Mutations in a minibinder designed against a CheW-like domain-containing protein

The target was a CheW-like domain-containing protein from Nitrososphaerota, possibly a single domain of it.

Target sequence: MSTQVLTVDSFQAVTFCLLGEQKEDYAIPIEQVREIRAVESITNIPNARSYVKGIMNLRGLIIPVIDVKEKLGLVSEGQTNSAKQRILVIEVNGIQTGLLVDEVDQVMRIQTKDLESAPQTVLESHNYIKGIAKLNQKLVVLIDVVKLLSDSSADLSQIMEGGKQ

Starting binder sequence: GRYERILKELKDFVENNEDAMYEIYKIAYEREKKKGEEVTNADFVDVFLEMMLPEEDRDEVWGEMFFAMNDAFVEFKERYEEELAQQ

This is the structural model for those sequences.
């Protein structure tokens, strides 16, 4: 009996939402989420890209904070920030990054059989989508964090090197 | 330290007080239902910490409690939905 078959039938993910013109539900595999923090002191970085919210101090470690709604272009004029905002601390290639999201919901177990590919036209415009799960009565977009942050890698590296000022 | 002590006490409460935790879940459920929304584990954690800690202490433990309470949330959600369906 091969244990490899058992490792791909389901996985757990942290679900969250972004409040643009509509509420959109997303998920990140739980293994990629190191912790969840309140939105606390974030130091703005002059001349950073608009989606770079700033940096924060995570128990002595300086990490960049990315505004996911801004990164995905979901921001609408006149919107106010959710009082339920949280920062998902994730790690990519040994570098920790905070993802600012509007609400965190729960951990859900997602069956691989319920994970479908997005239409090709959507993937061409939104390469960070790993799949779409239909859970109960809503669609949840599984995020490929590596791709979501891939065009930000130079900015994140600069922030990590410059945190010693 | 203080943070670790608080966190241990909260996790011990969750593990040893199932009936109280179920009542806290129902409060979160009814509160969200009045707003026309589906209850989440985050709501369950919010109500729990509201009852257990002063406001200034809640944020620091929120993330750990989110993970610590999720199994109970899943079980209680199923249990309460079954109870409501039998009414």
């Amino acid at each position: 009996m091969s244990t490899q078959v058992l490792t791909v039938d389901s996985f757990q993910a942290v679900t969250f939402c972004l409040l643009g013109e509509q509420k959109e539900d997303y998920a990140i595999p739980i293994e990629q989420v190191r912790e969840i923090r309140a939105v606390e002191s974030i130091t703005n970085i002059p001349n950073a890209r608009s989606y770079v919210k700033g940096i924060m101090n995570l128990r002595g470690l300086i990490i960049p904070v990315i505004d996911v709604k801004e990164k995905l272009g979901l921001v609408s004029e006149g919107q106010t920030n959710s009082a339920k905002q949280r920062i998902l601390v994730i790690e990519v290639n040994g570098i920790q990054t905070g993802l600012l999201v509007d609400e965190v919901d729960q951990v859900m177990r997602i069956q691989t059989k319920d994970l479908e590919s997005a239409p090709q036209t959507v993937l061409e415009s939104h390469n960070y989508i790993k799949g779409i799960a239909k859970l109960n009565q809503k669609l949840v977009v599984l995020i490929d964090v590596v791709k979501l942050l891939s065009d930000s890698s130079a900015d994140l590296s600069q922030i990590m090197e410059g945190g010693k000022q | 330290g203080r943070y670790e002590r608080i966190l241990k006490e909260l996790k011990d409460f969750v593990e040893n007080n199932e009936d109280a935790m179920y009542e806290i879940y129902k409060i979160a459920y009814e509160r969200e239902k009045k707003k026309g929304e589906e209850v989440t584990n985050a709501d369950f954690v919010d109500v729990f910490l509201e009852m257990m800690l002063p406001e200034e202490d809640r944020d620091e433990v929120w993330g750990e409690m989110f993970f610590a309470m999720n199994d109970a949330f899943v079980e209680f959600k199923e249990r309460y939905e079954e109870e409501l369906a039998q009414q």

All structures and mutational effects described here came from computation, not from experiment.

The first variant carried F67->I, in the binder's fourth helix, where the phenylalanine had rested against target V14, I30, I36 and V107. It came out behind the starting design in the prediction and was dropped. Isoleucine reached only I30, and new salt bridges from binder E60 to target R37 and R59 did not compensate. The shorter, branched side chain probably could not span this hydrophobic patch.

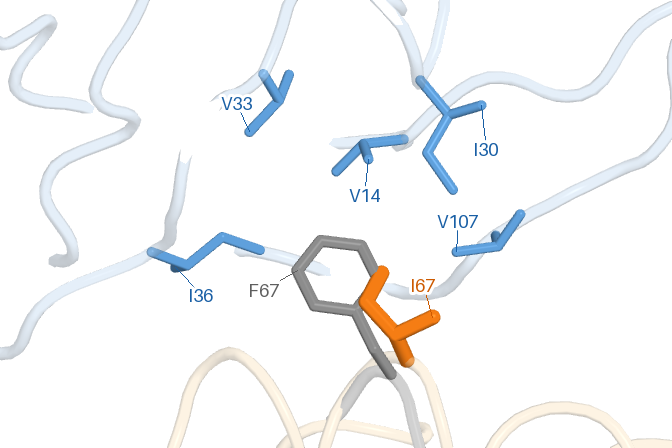
F67->I near target V14, I30, V33, I36 and V107, with the old side chain gray, the new one orange and target residues blue. The close-ups each come from a single predicted structure, whose polar contacts are dashed; only those that persist from model to model count as bonds in the text.

Next, the starting design received I27->E in helix 2 and V74->Q and Q86->A in helix 4, none of which replaced a residue in steady contact with the target. Predicted affinity was higher, and this became the best design so far. Q74 formed hydrogen bonds to target Q106 and the V107 backbone, and binder E60 paired with target R37, while E27 and A86 made no lasting contact. Glutamine's longer reach and polar tip offered a plausible explanation, although the three mutations were not separated.

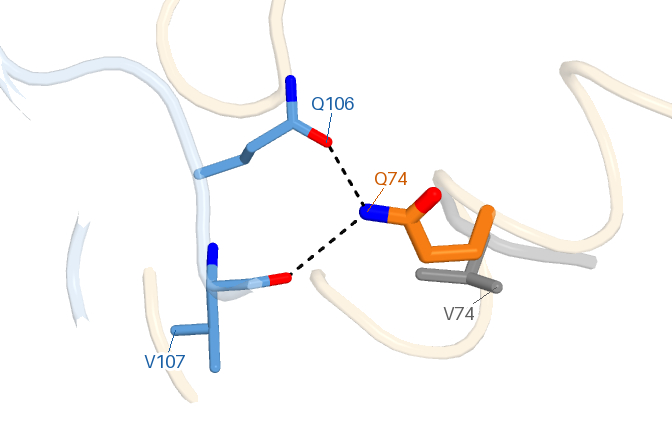
V74->Q with target Q106 and V107.

T40->S altered the binder loop before helix 3, where threonine lay against target D105. Predicted affinity was essentially unchanged, and threonine was retained. Serine made the same contact, suggesting that the extra methyl group contributed little.

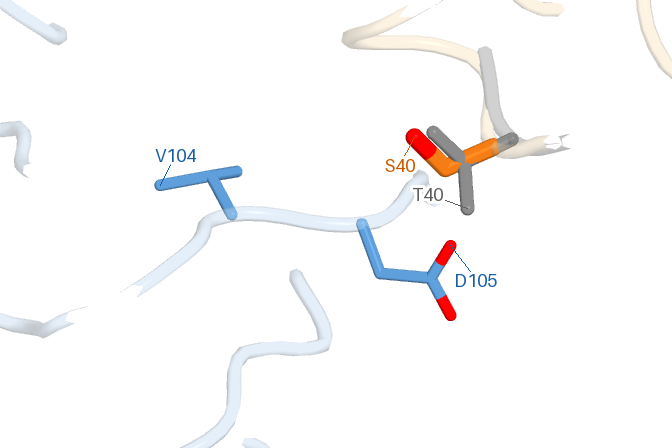
T40->S beside target V104 and D105.

E37->A, in the same loop, was combined with N41->Q in helix 3. Binder E37 had formed a salt bridge with target K84, while N41 had touched Q106 and shared a backbone hydrogen bond with D105. The pair was computed to be unfavorable and was discarded. Alanine lost the salt bridge. Q41 kept the earlier contacts and bonded to the target's V107 backbone, but binder N70 lost its bond to that backbone and Q74 its bond to Q106. Either the missing charge or the rearranged hydrogen bonds could have been responsible.

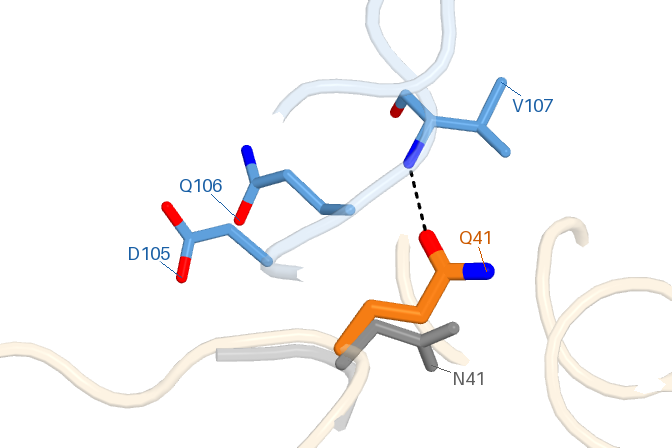
N41->Q with target D105, Q106 and V107.

M51->T in helix 3 and M69->T in helix 4 replaced two binder methionines that had no steady contact with the target. This variant came out ahead in the prediction and became the best design so far. Neither threonine engaged the target, so the contacts did not explain the gain.

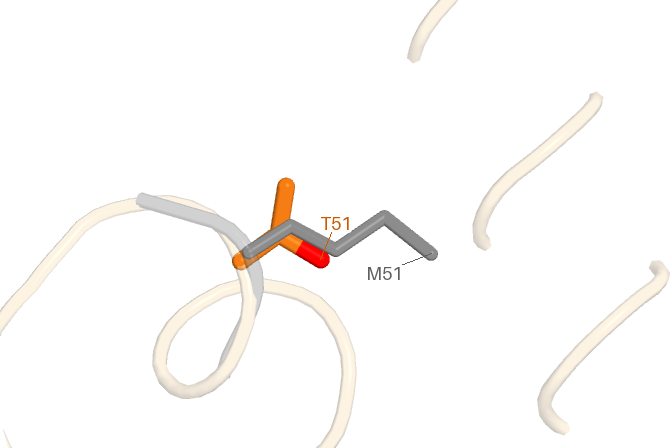
M51->T, with no target residue near enough to be drawn.

The loop mutation T40->K was then paired with F66->V in helix 4. Binder T40 had touched target D105, and F66 had lain across V14, I36 and the strand from V104 to V107. Predicted affinity was much lower, and neither mutation was kept. K40 still touched D105, but V66 made no steady contact, and binder E60 lost its salt bridge to target R37. Removing the broad aromatic surface was the likelier cause, though lysine may have contributed.

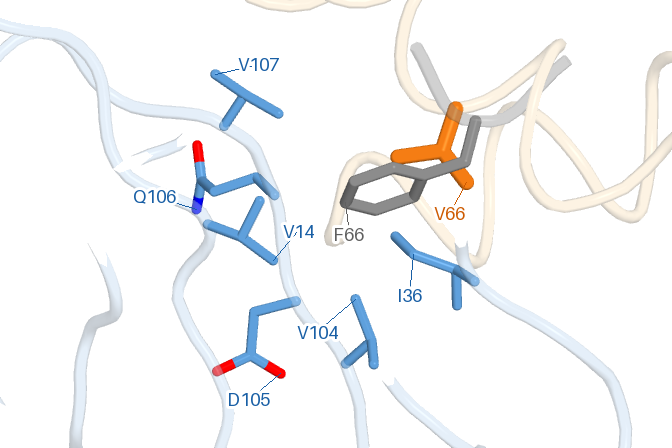
F66->V with target V14, I36 and V104 to V107.

Another variant joined A42->F in helix 3 with D59->H in helix 4. Binder A42 had made a backbone hydrogen bond to target D105, and D59 had rested on A38. The combination was predicted to destabilize the complex and was set aside. F42 kept the backbone bond and added packing against target K84, R86 and V104, H59 stayed on A38, and binder F66 lost touch with V14. The added bulk may have shifted the fit, or removing an acid near the target's arginines may have been costly.

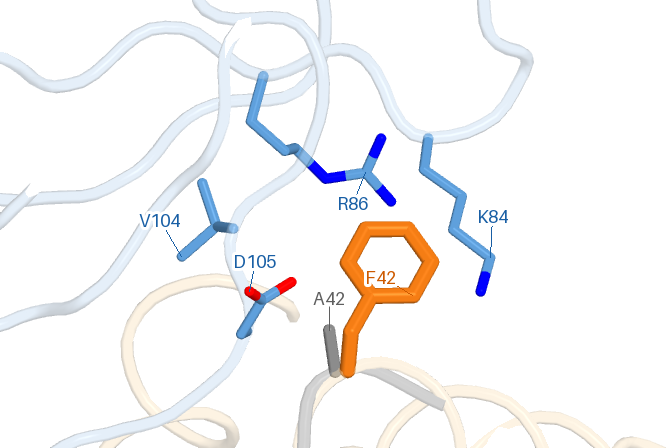
A42->F among target K84, R86, V104 and D105.

N70->Y changed a helix 4 asparagine that packed against target V107 and hydrogen-bonded to its backbone. The mutation was computed to be unfavorable, so asparagine stayed. Tyrosine contacted target I30 and V107 but made no backbone bond. Binder Q74 also lost its bond to that backbone, and F67 exchanged V107 for V33. The large ring appeared to disturb the polar contacts along the strand.

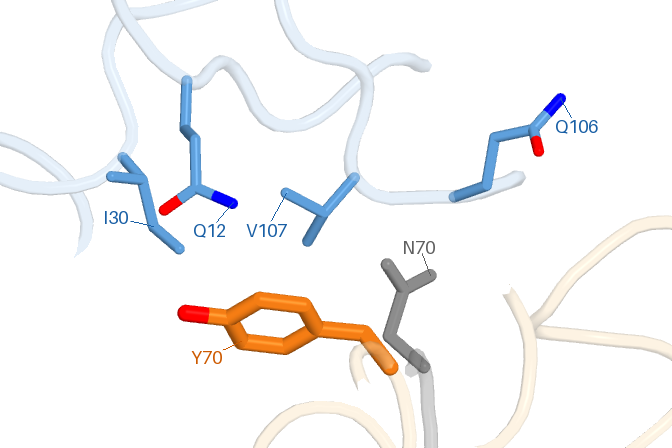
N70->Y with target Q12, I30, Q106 and V107.

One turn further along helix 4, F73->Y added a hydroxyl to a ring that lay against target Q106. It was predicted to stabilize the complex, giving a new best design so far. Tyrosine packed on the same residue without a new hydrogen bond. Binder E60 no longer sat near the like-charged target E40, while F66 lost contact with V14 and V107. A more polar ring may have suited the glutamine neighbor, but the contacts gave no clear reason.

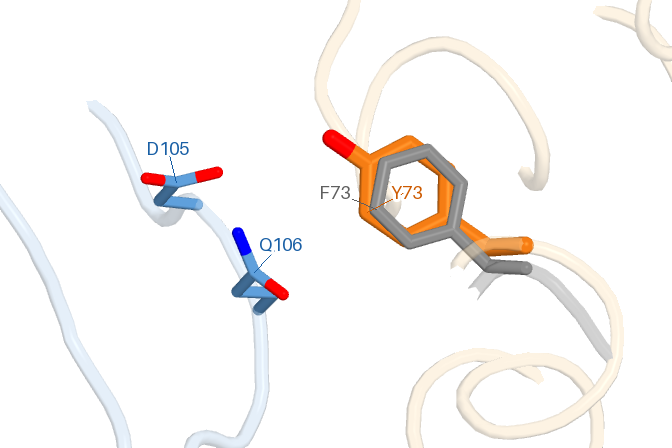
F73->Y beside target D105 and Q106.

In helix 3, N41->L and D43->S were introduced together. Binder N41 had touched target Q106 and bonded to D105 backbone to backbone, and D43 had formed a salt bridge with K84. The variant fell far behind in the prediction and was abandoned. Leucine preserved the contacts at position 41, whereas serine made none that lasted. Salt bridges from binder E32, D46 and E60 to target K84, R86 and R37, respectively, also disappeared, although binder D59 gained one with R86. Weaker charge pairing was a likely cause, but an effect of leucine could not be excluded.

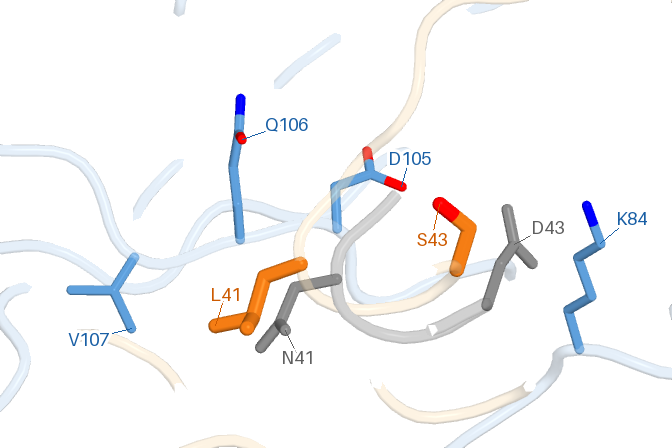
N41->L and D43->S with target K84, D105, Q106 and V107.

N70->D placed an acid in helix 4 where the binder's amide had met the side chain and backbone of target V107. Predicted affinity dropped sharply, and the mutation was rejected. Aspartate retained both the packing and a backbone hydrogen bond, so lost contacts did not account for the result. Partly burying a charge beside valine may have been costly, and binder E60 again lay close to the acidic target E40.

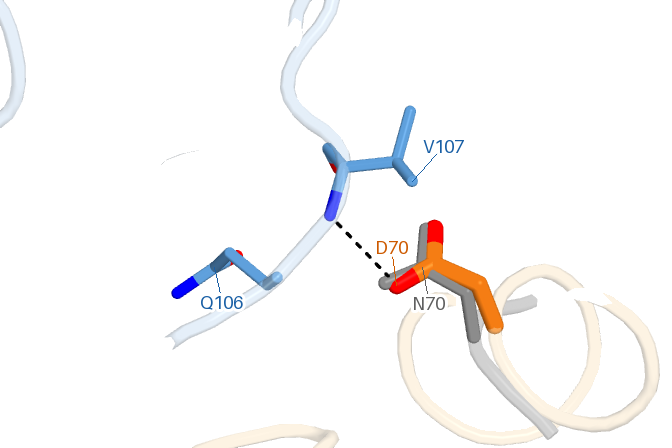
N70->D with target Q106 and V107.

A42->G in helix 3 was tested with Y73->N in helix 4, replacing binder residues that had bonded to the target's D105 backbone and packed against Q106, respectively. Together they were computed to be unfavorable and were not carried forward. Glycine lost the backbone bond and only grazed target V104 and D105, while asparagine scarcely reached Q106. Binder D43 also came near the like-charged target E103. A more flexible helix start and the loss of the ring could each have loosened the fit.

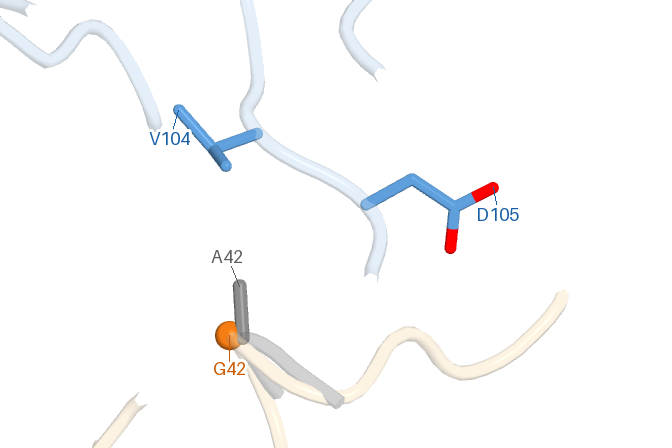
A42->G near target V104 and D105.

The helix 4 mutations E60->A and Y73->F followed. Binder E60 had paired with target R37, and Y73 had rested on Q106. Predicted affinity was lower, leaving the best design so far in place. Alanine lost the salt bridge, as did binder E32 with target K84, while phenylalanine still contacted Q106. Because the variant also undid the earlier gain from tyrosine, the cost of removing E60 remained uncertain.

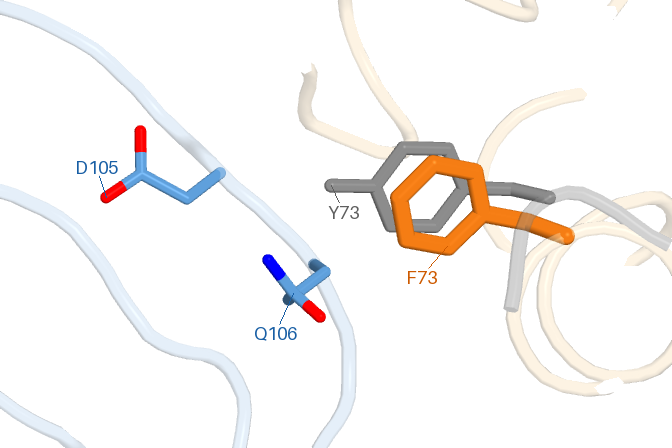
Y73->F with target D105 and Q106.

Y73->L, made alone, exchanged the binder's ring against target Q106 for an aliphatic side chain. It was predicted to destabilize the complex strongly and was discarded. Leucine had no steady contact. Binder T40 and N41 gained hydrogen bonds to the target backbone, but N70 lost its own, and E32 and D43 both lost their salt bridges to target K84. A flat aromatic face on Q106 seemed to help hold the wider interface in position.

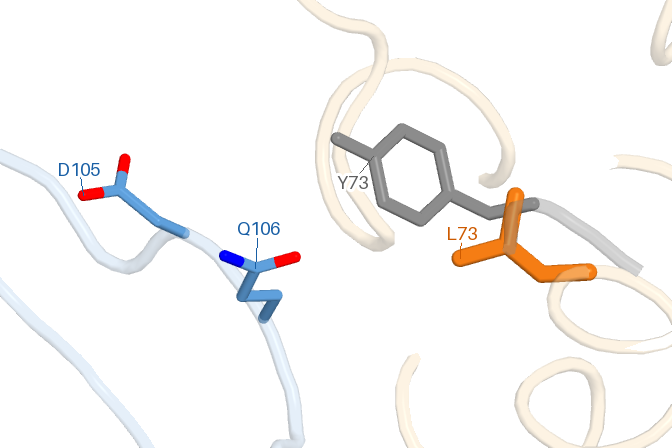
Y73->L beside target D105 and Q106.

E27->I in helix 2 and Y73->F in helix 4 restored two of the binder's starting residues. E27 had made no steady contact, whereas Y73 had packed against target Q106. This variant came out behind in the prediction, so E27 and Y73 were retained. Isoleucine did not engage the target either, and F73 only brushed Q106, although binder F66 regained V14 and V107. The result fitted a preference for tyrosine but left the role of position 27 unresolved.

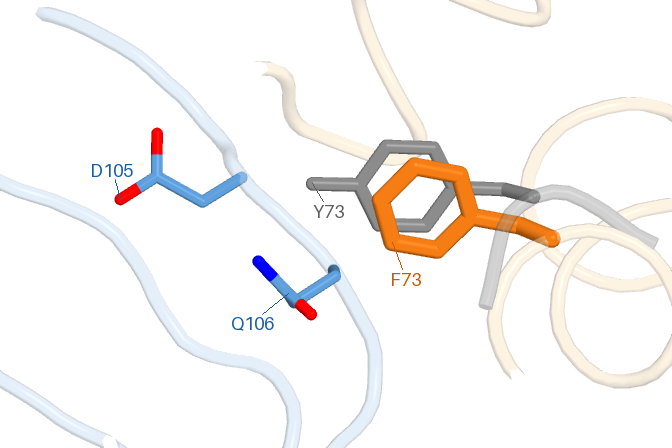
Y73->F near target D105 and Q106.

D46->S in helix 3 was combined with F66->Q and N70->D in helix 4. Binder D46 had paired with target R86, F66 had covered I36 and V104 to Q106, and N70 had bonded to the V107 backbone. The set was computed to be highly unfavorable and was dropped. No reliable bound arrangement emerged, so new contacts could not be assigned. N70->D had already been costly alone, and losing a ring and an acid probably added to the damage.

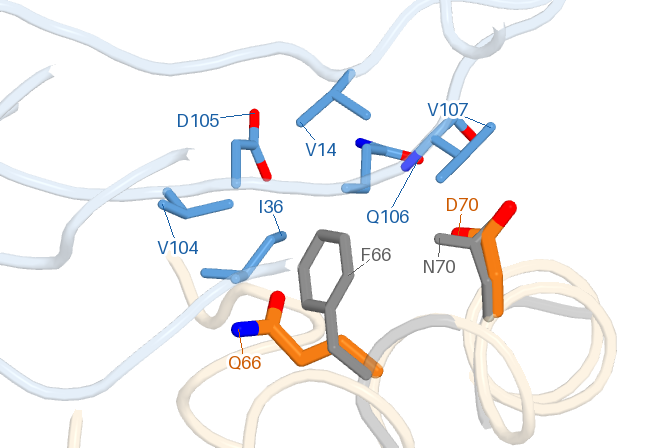
F66->Q and N70->D, overlaid on the earlier design's pose, with target V14, I36 and V104 to V107.

F66->N, on its own, put a small amide in place of the helix 4 ring that covered target I36, V104, D105 and Q106. Predicted affinity was far lower, and phenylalanine was kept. The binder could not be placed on the target with confidence. Together with the valine and glutamine variants, this suggested that the site needed a large nonpolar side chain.

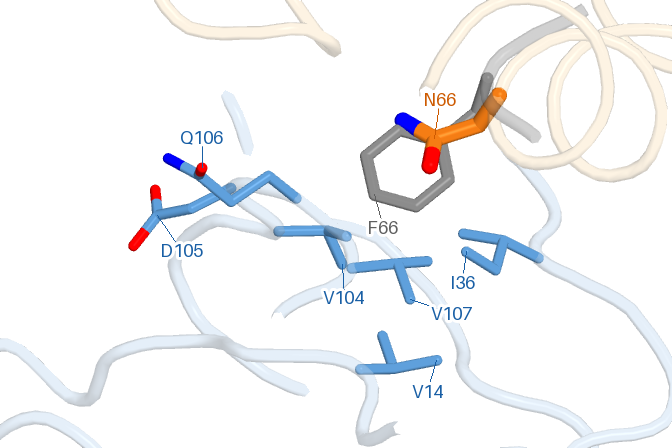
F66->N with target V14, I36 and V104 to V107.

D43->V in helix 3 and N70->L in helix 4 replaced the binder residues that had paired with target K84 and bonded to the V107 backbone, respectively. The variant came out far behind in the prediction and was not adopted. Valine made no steady contact, and leucine touched V107 without a hydrogen bond. Binder E32 and D46 also lost their salt bridges, although D59 gained one with target R86. Nonpolar side chains evidently could not replace these polar interactions, but their separate costs were unknown.

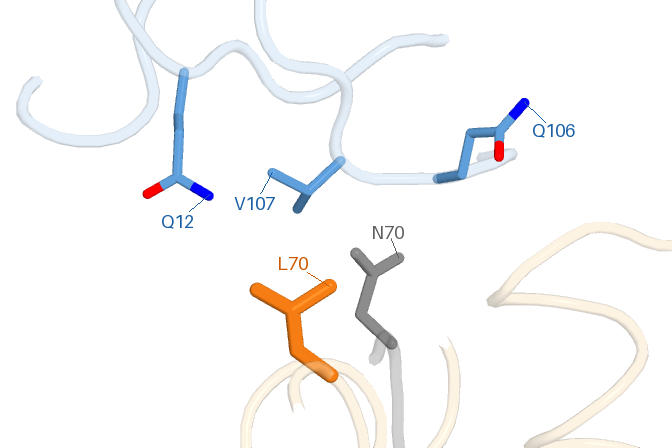
N70->L with target Q12, Q106 and V107.

The best design overall carried I27->E, M51->T, M69->T, F73->Y, V74->Q and Q86->A. Its interface was modelled with confidence, and its predicted affinity was much higher than that of the starting design.

Final binder sequence: GRYERILKELKDFVENNEDAMYEIYKEAYEREKKKGEEVTNADFVDVFLETMLPEEDRDEVWGEMFFATNDAYQEFKERYEEELAAQ

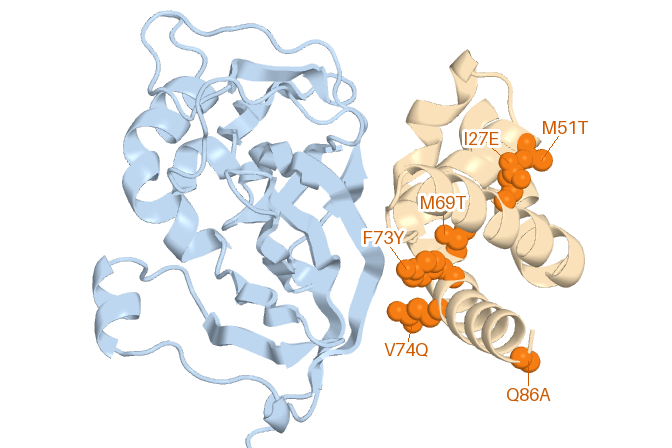
The final complex, with the target pale blue, the binder pale orange and the side chains that differ from the start as orange spheres.

The predictions favored a binder that followed the target strand from V104 to V107 and covered the adjoining hydrophobic patch of V14, I30 and I36. Phenylalanine was preferred at binder positions 66 and 67, alongside W62, which lay against target I36 and R86 but was never mutated. Position 73 favored an aromatic ring against target Q106, with tyrosine ahead of phenylalanine. Neutral amides suited the strand's polar groups, clearly so for binder N70 and more tentatively for Q74. Binder N41 and A42 supplied backbone hydrogen bonds to target D105, and the neighboring position 40 accepted threonine or serine.

Around this core, the predictions favored keeping binder acids opposite the target's basic residues: E32 and D43 at K84, D46 at R86 and E60 at R37, although none was mutated alone. They argued against smaller side chains at binder position 66 or 67, a nonaromatic residue at 73, and an acid or a bulky hydrophobic group at 70. Glycine and phenylalanine at 42 were also disfavored, though only in combination with other mutations.